# Side-chain changes in a minibinder modelled against RecU

The target was RecU, a bacterial enzyme that resolves Holliday junctions in DNA. The site comprised a helix near the start of the target chain, together with neighbouring strands and loops. All structures, and all gains, losses and neutral effects described here, were computed rather than measured.

Target sequence: MVQDVRGKQLEKQIDHLIKWIDSIGYHGHKNHPKRLNDGKYIEGEPFDFEIFTPSYKCCFDTKECKSNRWSLENAKPHQVDYLKKCKNCGLDAFFLVYFFNYKRLVKFDVDLIIECLSNDVSSLGVDDGKEWKEIYDIKNKGKY

Starting binder, 67 residues: QVPKEEAKSFLRFFLSIEGDEIPDEYKEALRENASKMTVSQLFEALLFVELGDPSYEEFEEFIRKFQ

Computed backbone of the complex, before any changes:
């Protein structure tokens, strides 16, 4: 049976980035669903990815958007809650969304998501988020 | 210059995994311009190739904005 791989194209490319980060001696990790002995998945997986380098620590979930606006119903409550906890501990915590119509990768900070949900905002556009610029500096402290 | 060497390192790594699925002209353009790009910019260009399905003219215009 052909598996629907939509929503996993961004994950595949992010996984390549994660593996490269690991290969150069830093921490890149993809969280996977865990199974219980009865075959059930552990509910409440916190986030898909984490990156820890000397100058940048982040955790994030990835999403794909085929519309002009990303619906916030796709920011699941347990994902938001866990990302906020990580943000409180000093990590950069966000949703990373690829907009196919604009061919753009957009970072939405978890605090923006929480604010929008509190104000009954149901969606975000490409101009509501930011470019993921922090990755530019992965190796700026690499002269050890 | 250090971010540019990181971009070259990332590109070599990425192409070792995905290179057979990327047309040669796109790979050549990426190699020629990698020294002018950060890892993030290069990653966005690779996402455009992999997810955006561009024509070569569209791709060239896209990476020109990072110069």
């Amino acid at each position: 049976m052909v598996q629907d791989v939509r929503g996993k194209q961004l994950e595949k490319q992010i996984d390549h980035l994660i593996k490269w980060i690991d290969s150069i001696g830093y921490h890149g990790h993809k969280n996977h669903p865990k199974r219980l002995n009865d075959g059930k998945y552990i509910e409440g997986e916190p986030f898909d990815f984490e990156i820890f380098t000397p100058s940048y620590k982040c955790c994030f979930d990835t999403k794909e958007c085929k519309s002009n606006r990303w619906s916030l119903e796709n920011a699941k409550p347990h994902q938001v809650d866990y990302l906020k906890k990580c943000k409180n501990c000093g990590l950069d915590a966000f949703f990373l969304v690829y907009f196919f119509n604009y061919k753009r990768l957009v970072k939405f900070d978890v605090d923006l998501i929480i604010e929008c949900l509190s104000n009954d905002v149901s969606s975000l556009g490409v101009d509501d988020g930011k470019e993921w610029k922090e990755i530019y500096d992965i190796k700026n402290k690499g002269k050890y | 210059q250090v971010p540019k060497e990181e971009a070259k390192s990332f590109l070599r790594f990425f192409l070792s995994i995905e290179g057979d699925e990327i047309p040669d002209e796109y790979k050549e353009a990426l190699r020629e311009n990698a020294s002018k790009m950060t890892v993030s910019q290069l990653f966005e260009a690779l996402l455009f190739v992999e997810l955006g399905d561009p024509s070569y003219e569209e791709f060239e215009e896209f990476i020109r904005k990072f110069q």

The starting binder met the site mainly through two helices. Its helix 1 lay along the target helix from K12 to S23, while its helix 3 reached a largely nonpolar surface formed by target L10, I14, L17, Y98, F100 and L105. Each variant was compared with the baseline, the best design up to that point, and its changes were carried forward only if it improved on that design. All changes were made in the binder.

## The end of helix 3 and the face of helix 1

The first variant combined V2T and L51F. V2, in the N-terminal loop, had touched target K139, and L51, in helix 3, had packed against target Q9, L10, Y98 and F100. Modelling suggested that the binder lost affinity. No reliable pose emerged, so crowding by the larger phenylalanine remained only a possible explanation.

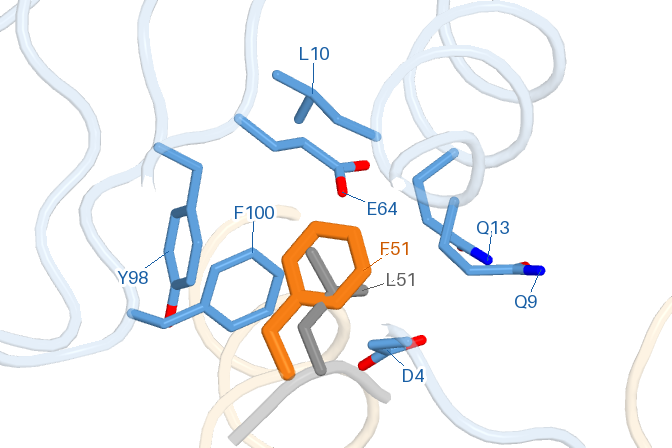
L51F near target Q9, L10, Y98 and F100, with the old side chain in gray, the new one in orange and target residues in blue. Throughout, dashed lines are the polar contacts of just the one model drawn; some don't hold up in repeat predictions, and the text doesn't count them.

L51A shortened the same leucine and was made alone. Modelled in complex with the target, this variant seemed about as strong a binder as the baseline. Alanine still reached target Q9, Y98 and F100 but not L10, and binder E50 gained a salt bridge to target K12, which may have offset the lost packing. The change was not kept.

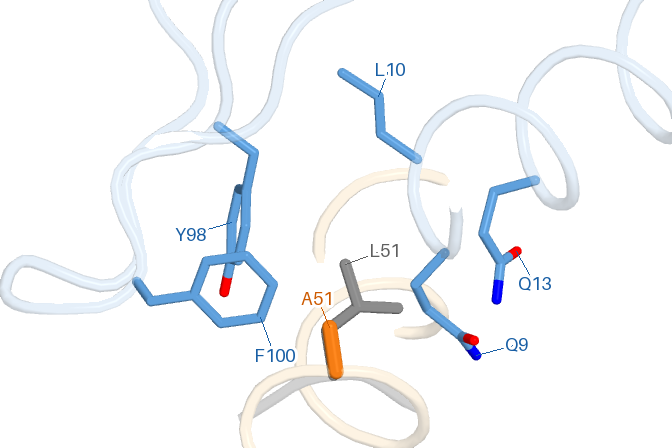
L51A beside target Q9, L10, Y98 and F100.

E18Y was paired with L51I. E18, in helix 1, had formed a salt bridge with target K12 and a hydrogen bond with target H16, while L51 held its original contacts. The pair appeared to impair predicted binding, and the model did not settle on a pose. Tyrosine could not replace the charge, and branched isoleucine generally suits a helix less well than leucine, so either could have contributed.

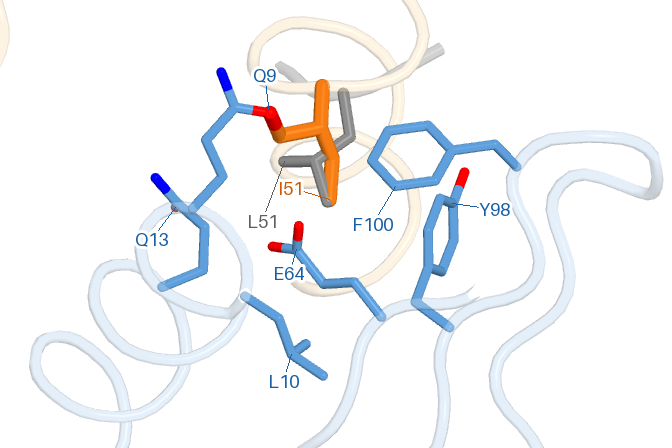
L51I with target Q9, L10, Y98 and F100.

The next variant carried F13I and E44D. F13, in helix 1, had rested on target K19, W20 and S23, and E44, in helix 3, lay near the like-charged target E131. It was predicted to bind worse than the baseline. Its placement was uncertain, but isoleucine removed a flat ring from beside W20, and aspartate retained the negative charge.

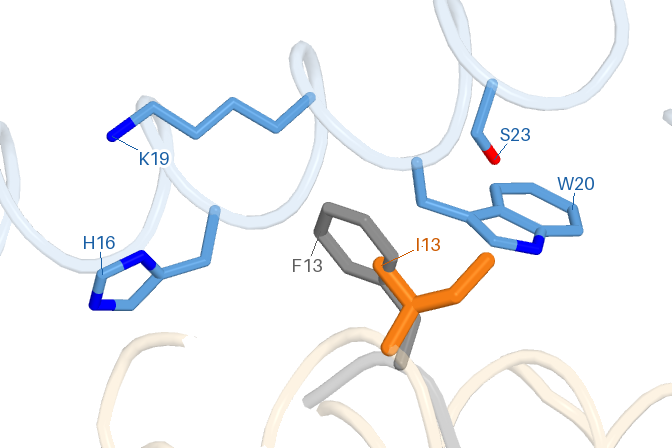
F13I near target H16, K19, W20 and S23.

## The margins of the two helices

E6Q and G52N were introduced together. E6, in helix 1, had packed on target W20 and K139, whereas G52, in helix 3, only grazed target Y98 and K103. The changes left the modelled hold on the target tighter, and this variant became the baseline. Q6 kept the W20 contact but not K139, and N52 hydrogen-bonded to Y98 and packed on K103. An amide in place of glycine plausibly supplied a useful polar contact, although the two changes were not separated.

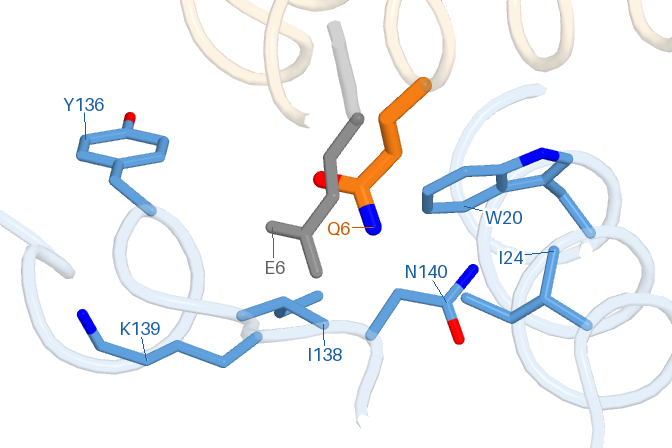
E6Q with target W20, I24, Y136 and K139.

F13M was combined with E21V, both in helix 1. F13 had covered target K19, W20 and S23, and E21 had no stable contact. With these changes, predicted binding went down. Methionine touched only W20 and V21 remained off the interface, suggesting that a flexible chain covered this patch less well than a ring.

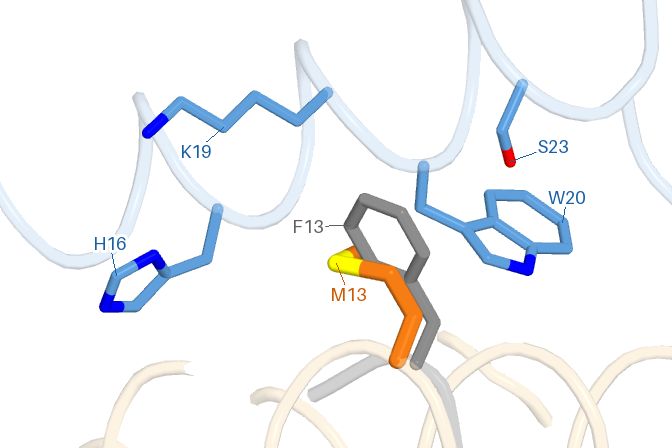
M13 replacing F13 beside target K19, W20 and S23.

L51A was then applied to the baseline containing Q6 and N52, again shortening the leucine that touched target Q9, L10, Y98 and F100. Modelling indicated a loss of affinity. The binder adopted a different pose in which A51 had no stable contact. The leucine may have helped position this version of the binder, though the contacts did not show why it mattered more here.

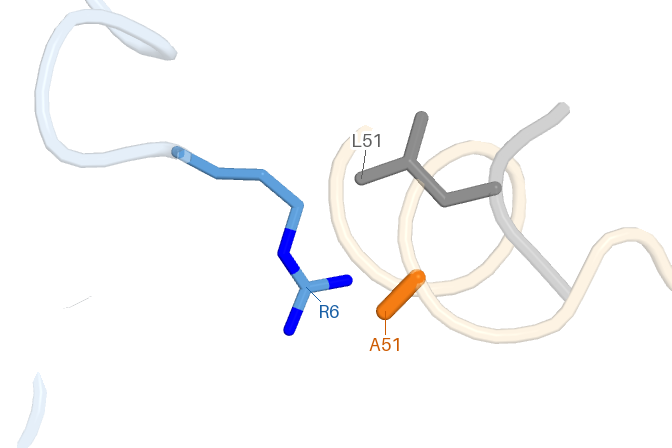
L51A near target R6, with the old binder laid onto the new pose.

F13N and L51R replaced the ring beside target W20 and the leucine beside target Y98 and F100. The modelled variant was seemingly a much weaker binder, and it had no dependable pose. Placing polar or charged groups at two largely nonpolar contacts at once probably carried a cost for displacing their bound water.

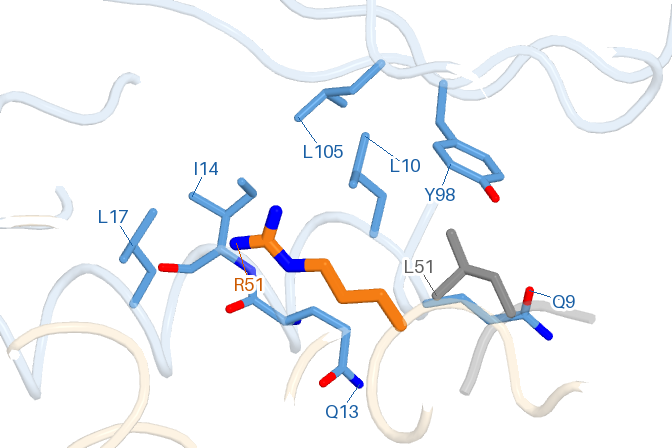
L51R near target L10, Q13, Y98 and L105, with the variant laid onto the earlier design's pose.

## Contacts around target Q13 and W20

F14W was paired with Y26F. In the baseline, F14 in helix 1 packed on target H16, while Y26 in helix 2 had no stable contact. The pair appeared to enhance predicted binding and was carried forward. W14 reached target Q13 as well as H16, and F26 stayed off the interface. Binder S9 gained packing on target W20, while Q6 and V39 lost theirs and F43 lost contact with target Q13. The broader indole ring was a plausible source of the gain, but an indirect effect of F26 could not be excluded.

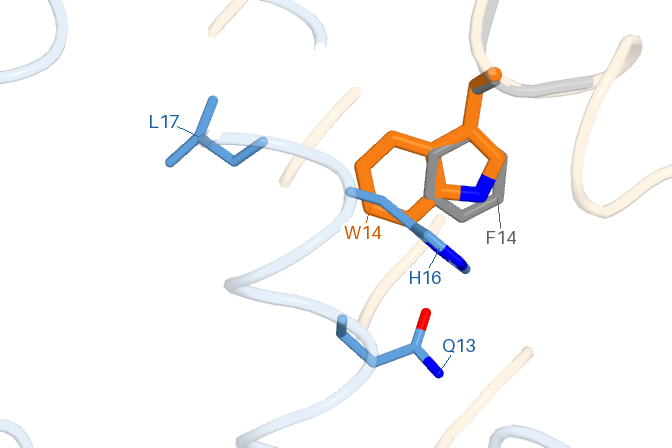
F14W beside target Q13, H16 and L17.

P3T altered an N-terminal loop residue with no stable target contact. The variant was predicted to bind about as well as the baseline and was not kept. Threonine also made no lasting contact, consistent with a position outside the interface.

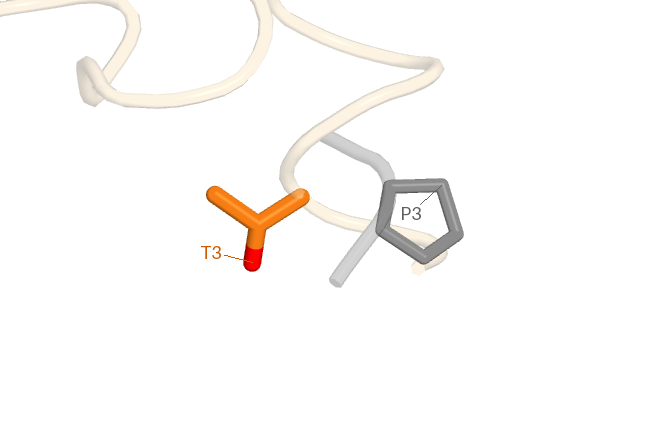
P3T, with the old binder laid onto the new pose and no target residue close enough to be drawn.

S9V and E50W came next. S9, in helix 1, had packed on target W20, and E50, in helix 3, on target Q13. The changes left the computed hold on the target much looser. V9 hardly reached W20, although W50 packed on target K8 and Q13 and binder F62 gained contact with target K103. These additions evidently did not compensate, perhaps because valine fitted poorly beside W20 or tryptophan was too bulky for its position.

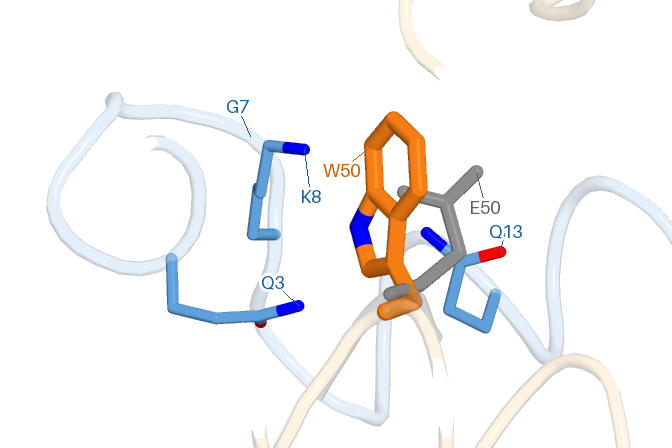
E50W with target Q3, G7, K8 and Q13.

E50Y was combined with L51D. E50 had touched target Q13, and L51 in this baseline packed on target K8, Q9, L10, Q13, Y98 and F100. Predicted binding fell. The pose changed, leaving Y50 against target Y136 and D51 without a stable contact. A carboxylate was probably ill suited to the surface the leucine had covered, though the tyrosine may have shared responsibility.

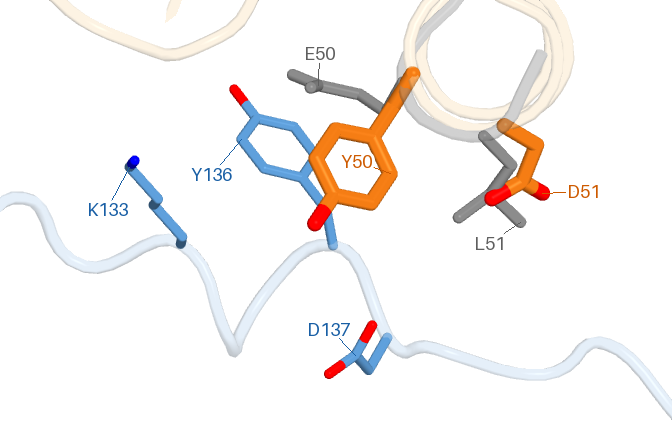
L51D and E50Y near target K133, Y136 and D137, with the old binder laid onto the new pose.

F13Y and E50M changed the ring on target K19, W20 and S23 and the glutamate on target Q13. Modelling suggested that the binder gained affinity, and this variant became the baseline. Y13 retained K19 and W20, and M50 retained Q13. Binder S9 gained a hydrogen bond to target W20, V39 regained packing there, and W14 exchanged packing on target Q13 for a hydrogen bond. Keeping an aromatic ring at 13 while placing a flexible, uncharged chain at 50 may have let the interface settle more favourably.

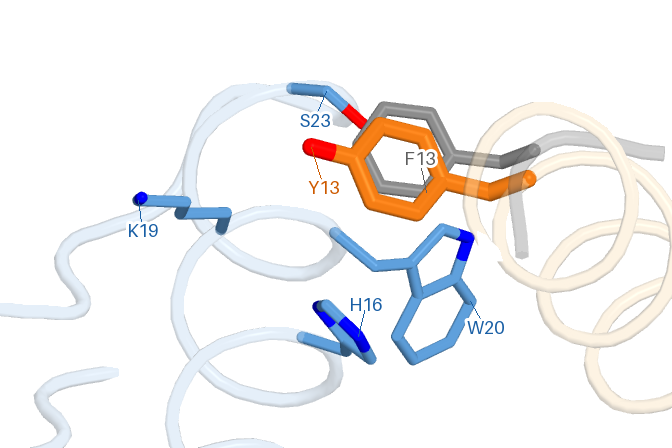
F13Y beside target H16, K19, W20 and S23.

## The middle of the interface and its flanks

E18M and F43P replaced the glutamate bound to target K12 and H16 and a helix 3 phenylalanine packed on target Q13, I14, L17 and L105. In the model, this variant seemed a far weaker binder, with no credible placement on the target. Methionine could not form the salt bridge, and proline both removed a central ring and was likely to distort the helix.

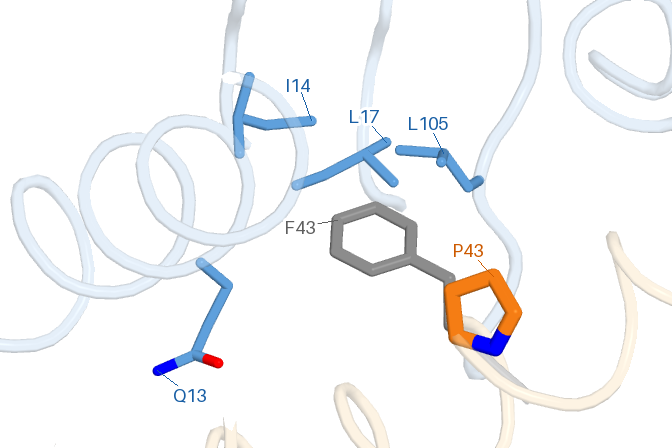
F43P near target Q13, I14, L17 and L105, with the variant laid onto the earlier design's pose.

K4I was paired with S9E. K4, in the N-terminal loop, had no stable contact, whereas S9 packed on and hydrogen-bonded to target W20. The pair appeared to impair predicted binding severely. I4 remained off the interface and E9 made only marginal contact with W20. Binder S40 and E44 also lost hydrogen bonds to the backbone of target W132 and L105, respectively. As with valine, the result suggested that serine's small hydroxyl side chain was hard to replace.

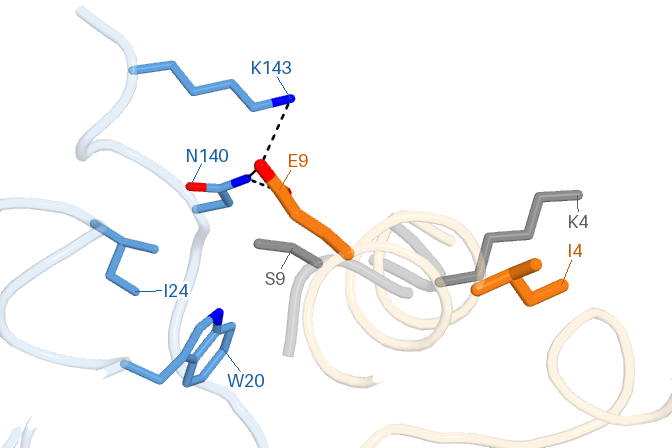
S9E and K4I with target W20, I24, N140 and K143.

E18V and S40P altered the glutamate paired with target K12 and H16 and the helix 3 serine bonded to the backbone of target W132. The variant was predicted to bind far worse than the baseline. V18 only packed on H16, and P40 packed on target Y136. Binder W14 traded its hydrogen bond for packing on target Q13 and L17, and S9 lost contact with target W20. Nonpolar packing apparently did not make up for the missing polar interactions.

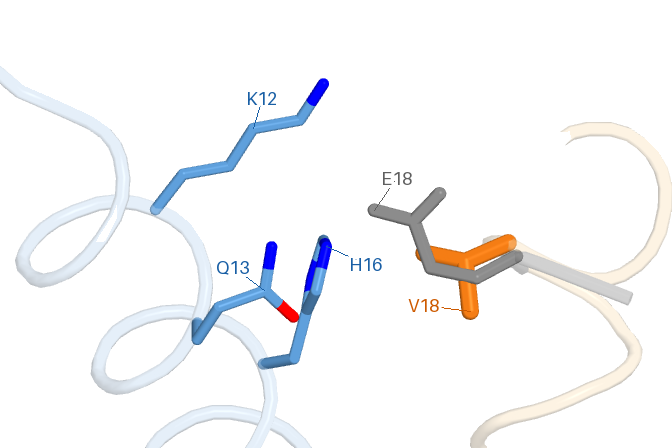
E18V beside target K12, Q13 and H16.

V2M was combined with L47M. V2 no longer had a stable contact, while L47, in helix 3, packed on target L10, Q13, Y98 and L105. The modelled hold on the target became much looser. M2 made no stable contact and M47 kept all of the leucine's partners except Q13. The S40 and E44 hydrogen bonds to the target backbone disappeared, as did F43 packing on target L105. Methionine's different shape may have unsettled helix 3, although it was not tested alone.

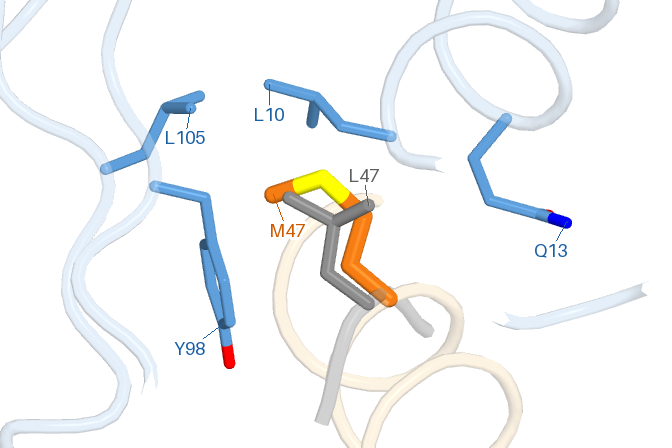
L47M among target L10, Q13, Y98 and L105.

V2P and Y13F changed the loop valine, which lay off the interface, and the tyrosine on target K19 and W20. Predicted binding stayed roughly flat, so the baseline was retained. P2 made no stable contact, and F13 touched target K19, W20 and S23. This suggested that the ring mattered more than the hydroxyl, and that E50M may have driven the earlier gain.

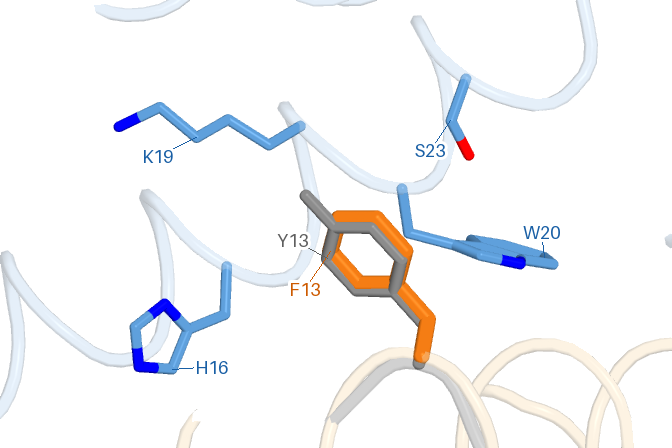
Y13F with target H16, K19, W20 and S23.

L51A was applied to the baseline that included W14 and M50, where L51 packed on target Q9, Y98 and F100. Modelling suggested a gain in affinity, and the change was kept. A51 touched target Q9 and F100, and binder L47 and M50 both gained packing on Q9, although E44 lost its hydrogen bond to the backbone of target L105. The shorter side chain may have let these neighbours approach Q9. Because the same change had earlier been predicted as neutral and then unfavourable, its value evidently depended on the surrounding residues.

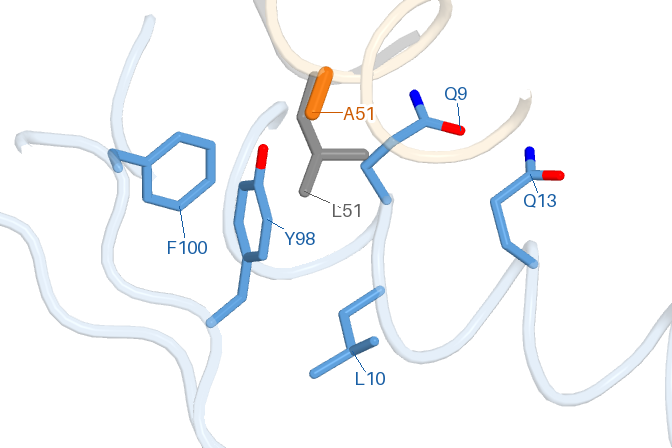
L51A with target Q9, L10, Q13, Y98 and F100.

## The assembled interface

This last variant was the best design overall. It carried E6Q, F13Y, F14W, Y26F, E50M, L51A and G52N, had a confidently modelled interface, and was predicted to bind far better than the starting design.

Final binder: QVPKEQAKSFLRYWLSIEGDEIPDEFKEALRENASKMTVSQLFEALLFVMANDPSYEEFEEFIRKFQ

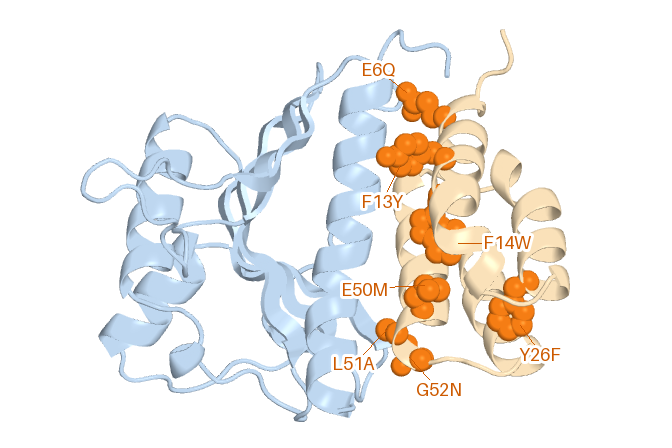
The final complex, with the target in pale blue, the binder in pale orange and side chains that differ from the start as orange spheres.

Since most changes came in pairs, the preferences at single positions remained inferences. On binder helix 1, the predictions favoured serine at 9 and an aromatic ring, phenylalanine or tyrosine, at 13, both against target W20, with F10 packed on target L17 and W20. They also favoured tryptophan at 14 beside target Q13 and H16, and glutamate at 18 to pair with target K12 and H16.

On helix 3, they favoured keeping F43 and L47 on the nonpolar surface around target L10, with S40 bonded to the target backbone. Methionine at 50 suited target Q9 and Q13, and asparagine at 52 supplied a hydrogen bond to target Y98. Position 51 called for leucine or alanine, with alanine preferred only in the later background. The predictions argued against variants with charge at 51, large rings at 50 or 51, non-aromatic residues at 13, loss of S9 or E18, or proline in helix 3.